The target is a polyketide cyclase / dehydrase and lipid transport protein from Micromonospora, or possibly one domain of it.

Target sequence: MVDKRVLELLLGQQDLGGDWQINGQADLPRERRTSNPGCTRVERDLYDAGSTSLVGSLRWRMRSTEASKAILQVVKVHPKQGAEAEVSRVRASVKRCRSWGEGGDAPGYIFTLSMRSTTAPQAGDEAVAWRYTSRYGPASPAFTTYNVLFRLGDVTSLIEYAPGTRTSAAAAEKELHELAASAAARVDEAI

Starting minibinder sequence: MFFYYMDDKDVEKELKEIQKRLKKVIEMIKKGNLSKEEREDIAYELLDIYNMLMRILKNSPLV

Predicted complex (target, then binder):
Amino acid sequence: MVDKRVLELLLGQQDLGGDWQINGQADLPRERRTSNPGCTRVERDLYDAGSTSLVGSLRWRMRSTEASKAILQVVKVHPKQGAEAEVSRVRASVKRCRSWGEGGDAPGYIFTLSMRSTTAPQAGDEAVAWRYTSRYGPASPAFTTYNVLFRLGDVTSLIEYAPGTRTSAAAAEKELHELAASAAARVDEAI
Amino acid sequence: MFFYYMDDKDVEKELKEIQKRLKKVIEMIKKGNLSKEEREDIAYELLDIYNMLMRILKNSPLV
């Protein structure tokens, strides 16, 4: 479901280049048993408009060889003070949600998850950025995304970036910041 | 956070792609006499396959 107004706020092909292709929209995350319902709820709320926000989203995947390389963007237009509230909640969660478990059968958890603050880009009126890691069991390599939520006026834009397997953390953050700049320019042009 | 729902057809499609990629890795290993560069390429391919498996496990009804 994409309102015409939110379509203009989403990254487009010209922002990403010819190697990227649209691969769908955001889906609400699966509910799982969790060691920290508050942290799990923040994840779910990022994809959900609730009753009062307009929402648009696109998933992008790399057309070439790195199937794990991906972008998810969710854009929302909020009622009064909603955008500020979303950024505030995410900032608090990034600080608080340093480690928690999800999924599997008791007594343990099959996934170990974490958020770690990273340098936010100069995008919009305010932004929060973080690394998100997921491990299937404690000994497994992490699956990592680099993420930003920025606000410009009543608009928030979430960008989740899964870099290529050869991409350094520094390069992934730089690439995320470039995506955030493009997304912020789109919002500026539309309002 | 990078989530989306995968139904059984989505899972099957991804597993077939993983199978194809693993076959390519096996062919490279069978060739033998791998350069340092080739060994690194195989390692990165296996990491990409691991990330695909993680996506399936996190986003499908299998778990």

All structures here, and all verdicts on whether a replacement strengthens, weakens or maintains binding, come from computation rather than measurement.

## Step 1: Tyr44→Asn/Leu47→Trp

With Tyr44→Asn/Leu47→Trp in its second helix, the binder ranks lower than the starting design, which remains the baseline. Neither design can be placed reliably on the target, so contacts cannot explain the drop, and neither replacement can be singled out.

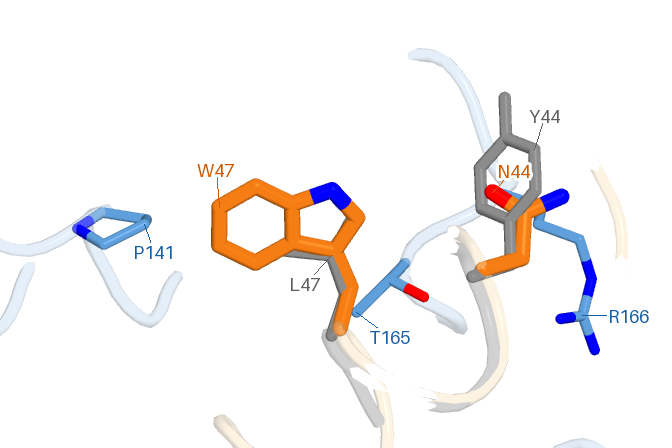
Tyr44→Asn/Leu47→Trp, with old side chains in gray, new ones in orange, and target Pro141, Thr165 and Arg166 in blue. Throughout, dashed lines are the polar contacts of just the one model drawn; only those that persist from model to model count as bonds in the text.

## Step 2: Lys58→Ala

Lys58→Ala, at the end of the second helix, leaves the ranking about where it was. A long, positive side chain shrinks to a methyl group, but the binder's placement is uncertain with either. The baseline keeps lysine.

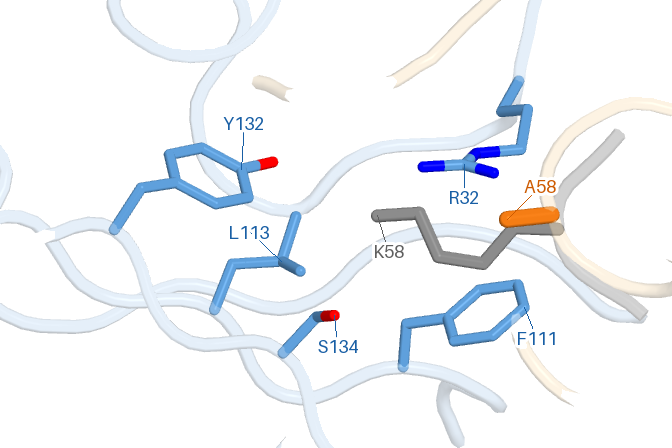
Lys58→Ala, shown with target Arg32, Phe111, Leu113, Tyr132 and Ser134.

## Step 3: Phe2→Val

In the binder's N-terminal loop, Phe2→Val scores on a par with the baseline and is not adopted. Since neither design has a dependable binding geometry, the tie says little about what an aromatic ring could contribute here in a formed interface.

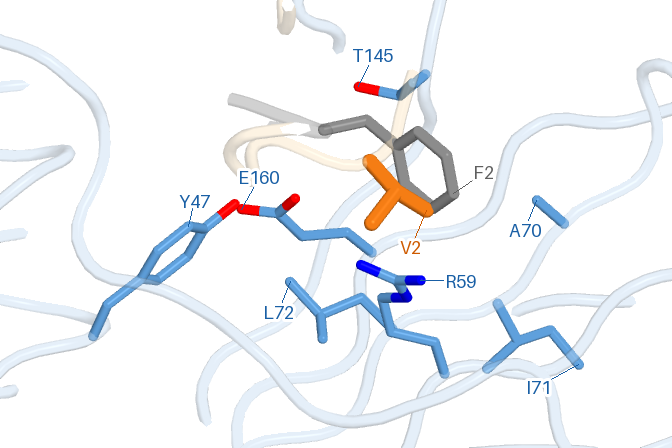
Phe2→Val, with target residues including Ala70, Ile71, Leu72 and Glu160.

## Step 4: Tyr50→Trp

The second-helix replacement Tyr50→Trp makes no appreciable difference to the ranking. The larger ring system leaves the binder's position on the target unresolved, and the starting design is still the baseline.

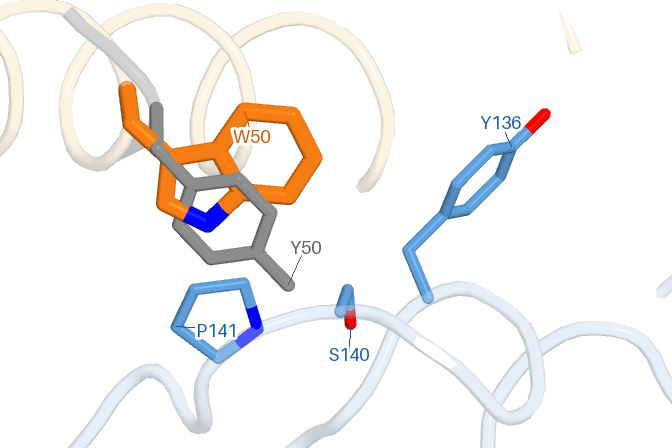
Tyr50→Trp, shown with target Tyr136, Ser140 and Pro141.

## Step 5: Arg21→Tyr

Arg21→Tyr, in the first helix, ranks higher and becomes the baseline. The binder now has a well-defined place on the target. Its Tyr21 hydrogen-bonds to the backbone of target Ser64 and rests against target Ala67.

Tyrosine combines a rigid, flat surface with a polar tip, which plausibly suits a loop offering a small side chain and an accessible backbone. The arginine has no trustworthy contacts for comparison.

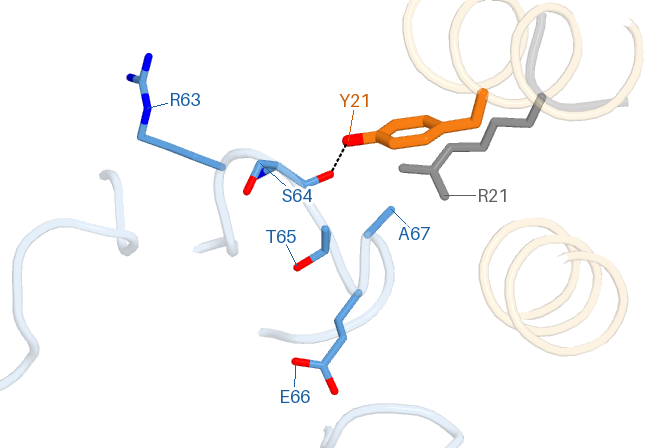
Arg21→Tyr, with the target stretch from Arg63 to Ala67.

## Step 6: Tyr44→Lys

Tyr44→Lys ranks level with the baseline, so tyrosine stays. The binder's ring lies against target Thr165 and Arg166. Lysine still leans on Arg166 and makes a backbone hydrogen bond with Thr165, but it brings a positive charge close to that arginine. The new bond and the repulsion may roughly cancel.

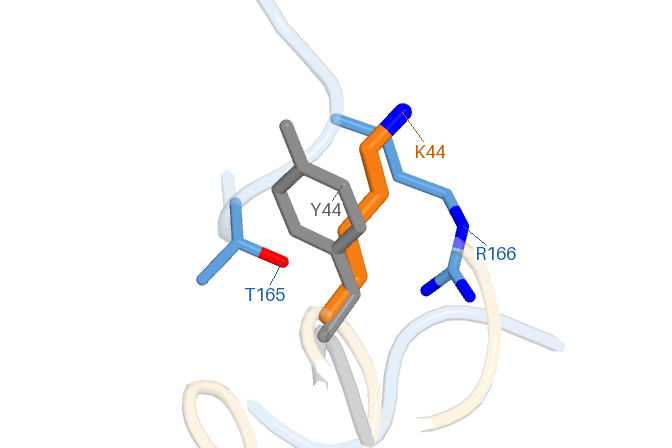
Tyr44→Lys, shown with target Thr165 and Arg166.

## Step 7: Met1→Gly/Leu57→Pro

The pair Met1→Gly/Leu57→Pro is inferior by the score and is dropped. In the baseline, binder Met1 nestles among target Glu43, Leu46, Trp130, Tyr132 and Glu160, while binder Leu57, in the second helix, touches target Tyr136. After the replacements, the complex is no longer predicted with confidence.

Glycine has no side chain to pack, and proline lacks the amide hydrogen that helical bonding needs. Either change could be responsible.

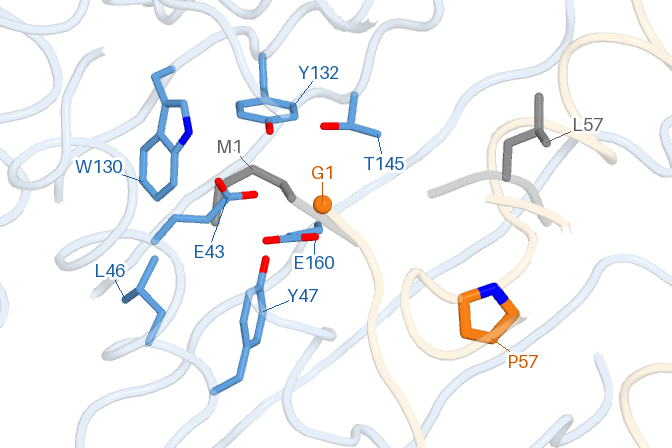
The Met1→Gly/Leu57→Pro step, with target residues including Glu43, Leu46, Trp130 and Tyr132.

## Step 8: Met54→His

Met54→His, in the second helix, is superior by the score and is carried forward. Methionine sits against target Phe111, Ser134, Arg135 and Tyr136. Histidine keeps these neighbors, reaches target Phe143 and hydrogen-bonds to Ser134. A polar ring seems well matched to an aromatic patch with a hydroxyl in it.

Hydrogen bonds also appear from binder Tyr50 to target Ser140 and from binder Lys58 to target Tyr132, suggesting that this part of the helix seats better.

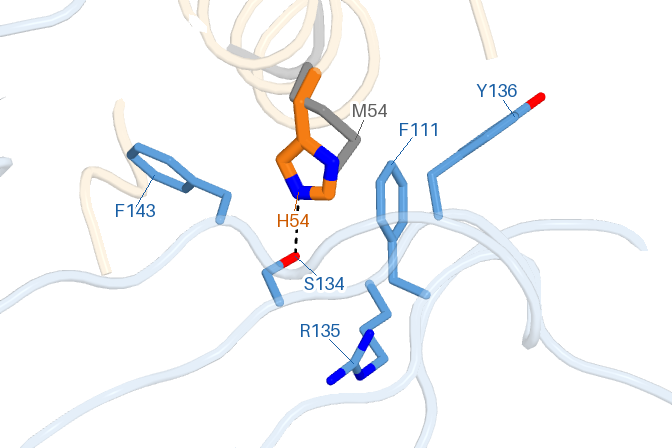
Met54→His, with target Phe111, Ser134, Arg135, Tyr136 and Phe143.

## Step 9: Met1→His

With Met1→His the design ranks lower, and methionine is retained. Its packing against target Glu43, Tyr132 and Glu160 and its backbone hydrogen bond with target Thr145 give way to just a backbone hydrogen bond with Tyr132. Nearby, binder Phe2 loses target Ile71 and Leu72, and binder Tyr5 stops packing against target Asp27.

Binder Asp48 gains a hydrogen bond to the backbone of target Ser68, evidently without compensating. Flexible, nonpolar methionine probably fits a space that a rigid polar ring cannot occupy without disturbing the loop.

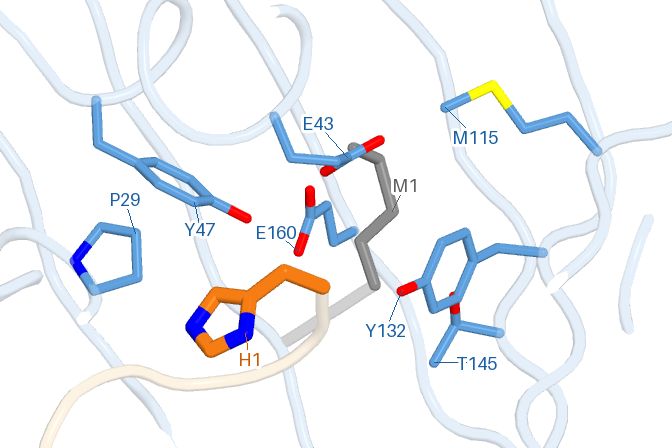
Met1→His, with target residues including Glu43, Tyr132, Thr145 and Glu160.

## Step 10: Lys58→Arg

Lys58→Arg ranks higher, giving a new baseline. Both residues make a backbone hydrogen bond with target Arg32, hydrogen-bond to target Tyr132 and lie against target Phe111. Arginine adds salt bridges to target Glu43 and Glu102, and trades contact with target Ser134 for Leu113. Binder Val63 also settles against Phe111.

The broad guanidinium group can engage several acidic partners at once, which likely outweighs its closeness to the positive charge of Arg32. Two side chains of equal charge need not be interchangeable.

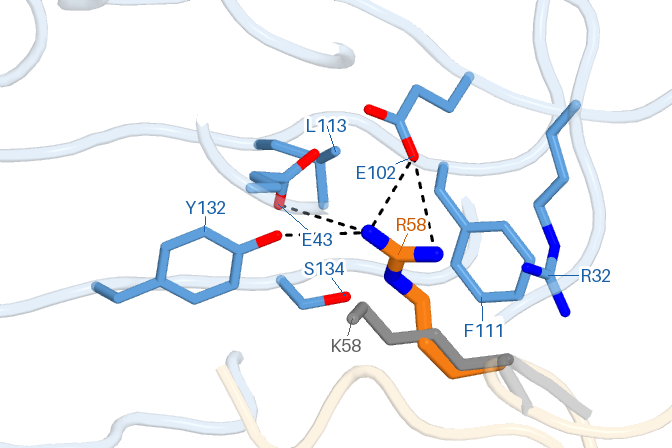
Lys58→Arg, with target residues including Arg32, Glu43, Glu102, Phe111 and Tyr132.

## Step 11: Tyr44→Asp

Tyr44→Asp ranks far lower and is rejected. Aspartate stays in contact with target Arg166 and forms a salt bridge to it, but gives up the tyrosine's packing against target Thr165. In the N-terminal loop, binder Phe3, Tyr4 and Tyr5 lose their packing against target Arg32, Tyr47 and Asp27, respectively.

One reading is that the short side chain shifts how the whole binder sits. A complementary charge at one spot does not guarantee a better interface overall.

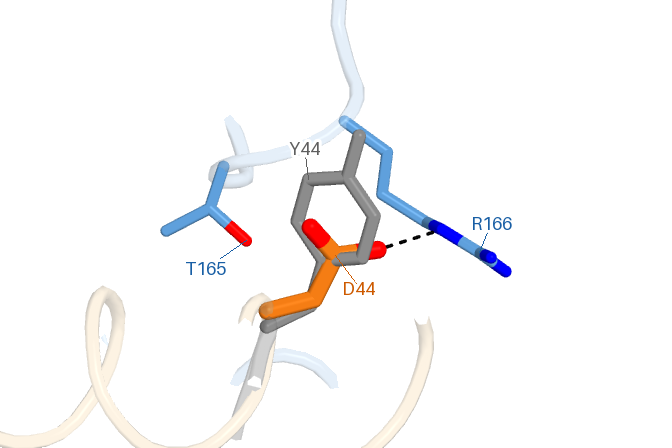
Tyr44→Asp, shown with target Thr165 and Arg166.

## Step 12: Lys24→Arg/Tyr44→His

Together, Lys24→Arg/Tyr44→His are superior by the score, and both enter the baseline. In the binder's first helix, Lys24 has no lasting contact with the target, and Arg24 only grazes target Ser64. Binder His44 preserves the tyrosine's packing against target Thr165 and Arg166 and adds a hydrogen bond to Thr165.

Binder Asp48 lets go of its own hydrogen bond to Thr165 and instead meets target Ala67, bonding to its backbone. Binder Tyr21 regains its bond to the backbone of Ser64, while binder Tyr4 loses contact with target Tyr47. The contacts suggest a larger role for histidine, but neither replacement is tested alone, so the gain belongs to the pair.

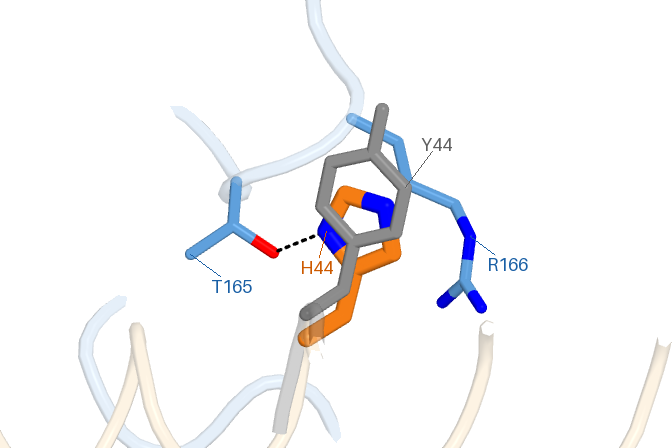
Tyr44→His, shown with target Thr165 and Arg166.

## Step 13: Tyr5→Trp

Tyr5→Trp, in the N-terminal loop, is greatly inferior by the score, and the baseline stands. Either residue pairs backbone to backbone with target Asp27 and lies against Asp27 and target Arg30. The only evident loss is the contact between binder Tyr4 and target Leu72. The bulkier ring may strain the loop, but the contacts do not account for so large a fall.

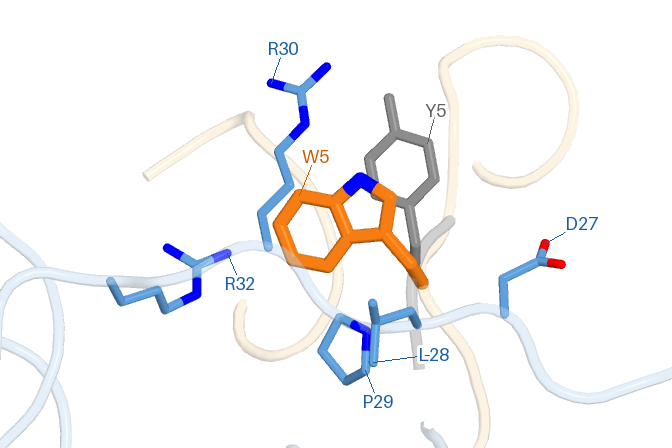
Tyr5→Trp, with target Asp27, Leu28, Pro29, Arg30 and Arg32.

## Step 14: Phe2→Ile

The design carrying Phe2→Ile ranks lower and is set aside. Phenylalanine spreads across the target's strands, touching Ala70, Ile71, Leu72, Phe143, Thr145, Glu160, Tyr161 and Ala162. Isoleucine reaches only Ala70, Ile71, Leu72 and Glu160, and loses the backbone hydrogen bond with Glu160. Binder Met1 also comes away from target Leu46, Trp130 and Glu160.

Hydrophobicity alone appears insufficient without the ring's breadth. The similarly branched valine makes no difference in step 3, probably because that design has no settled interface to lose.

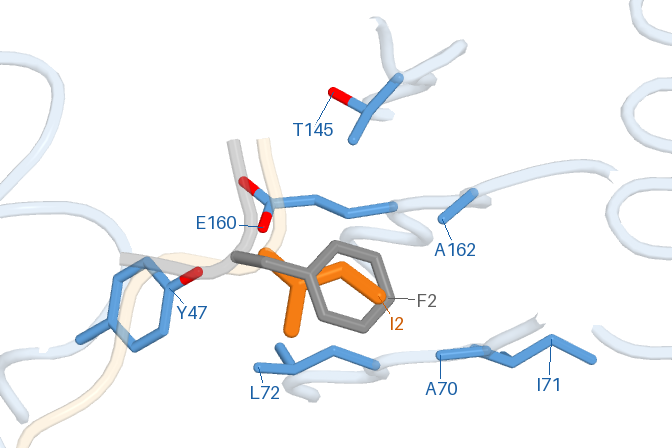
Phe2→Ile, with target residues including Ala70, Ile71, Leu72, Glu160 and Ala162.

## Step 15: Glu14→Arg/His44→Phe

Glu14→Arg/His44→Phe ranks much lower than the baseline and is not kept. Binder Glu14, in the first helix, forms a salt bridge with target Arg61, whereas arginine there finds no stable partner. At position 44, phenylalanine still covers target Thr165 and Arg166, but its ring cannot hydrogen-bond to the threonine.

Binder Met1 also loses target Trp130 and its backbone bond with target Thr145, and binder Tyr4 loses its hydrogen bond to target Arg59. Each replacement removes a polar interaction, and their shares of the drop cannot be separated.

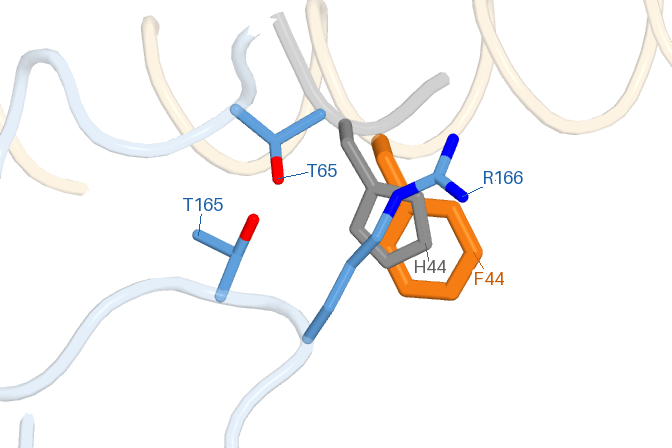
His44→Phe, shown with target Thr65, Thr165 and Arg166.

## The resulting design

The best design overall is the baseline from step 12, carrying Arg21→Tyr/Lys24→Arg/Tyr44→His/Met54→His/Lys58→Arg. It ranks far higher than the start, and its interface is predicted with confidence.

Final sequence: MFFYYMDDKDVEKELKEIQKYLKRVIEMIKKGNLSKEEREDIAHELLDIYNMLHRILRNSPLV

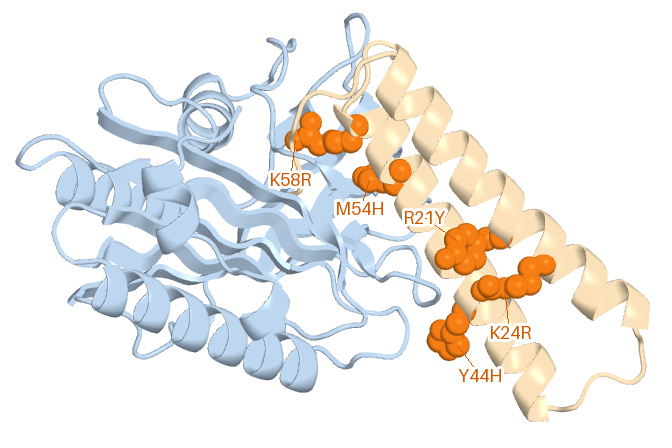
The whole final complex, with the target in pale blue, the binder in pale orange and the side chains that differ from the start as orange spheres.

## What this target wants from a binder

The predictions favor a closely fitted N-terminal loop, running from binder Met1 to Tyr5. They prefer flexible, nonpolar methionine at position 1, a broad aromatic ring at position 2 to cover the target's strands, and tyrosine over tryptophan at position 5. Several lower-ranking designs lose contacts in this loop even when the replacement lies elsewhere.

On the first helix, the favored design presents acidic Glu14 and Glu17 to target Arg61, and Tyr21 to the target loop at Ser64 and Ala67. On the second, the predictions reward side chains that both pack and make polar bonds: histidine at 54 beside target Ser134, and arginine at 58 reaching target Glu43 and Glu102. Position 44 seems to need enough reach to engage both target Thr165 and Arg166, as tyrosine, lysine and histidine do, with histidine favored in the company of binder Arg24. Binder Asp48, Asn51 and Arg55 add hydrogen bonds around target Ser68, though their importance is untested.

The models disfavor histidine at position 1, isoleucine at 2, extra bulk at 5 and aspartate at 44, despite its salt bridge. They also argue against combining glycine at 1 with proline at 57, or a charge reversal at 14 with a nonpolar ring at 44. Across these steps, a new polar bond tends to improve predicted binding when the packing around it is largely preserved.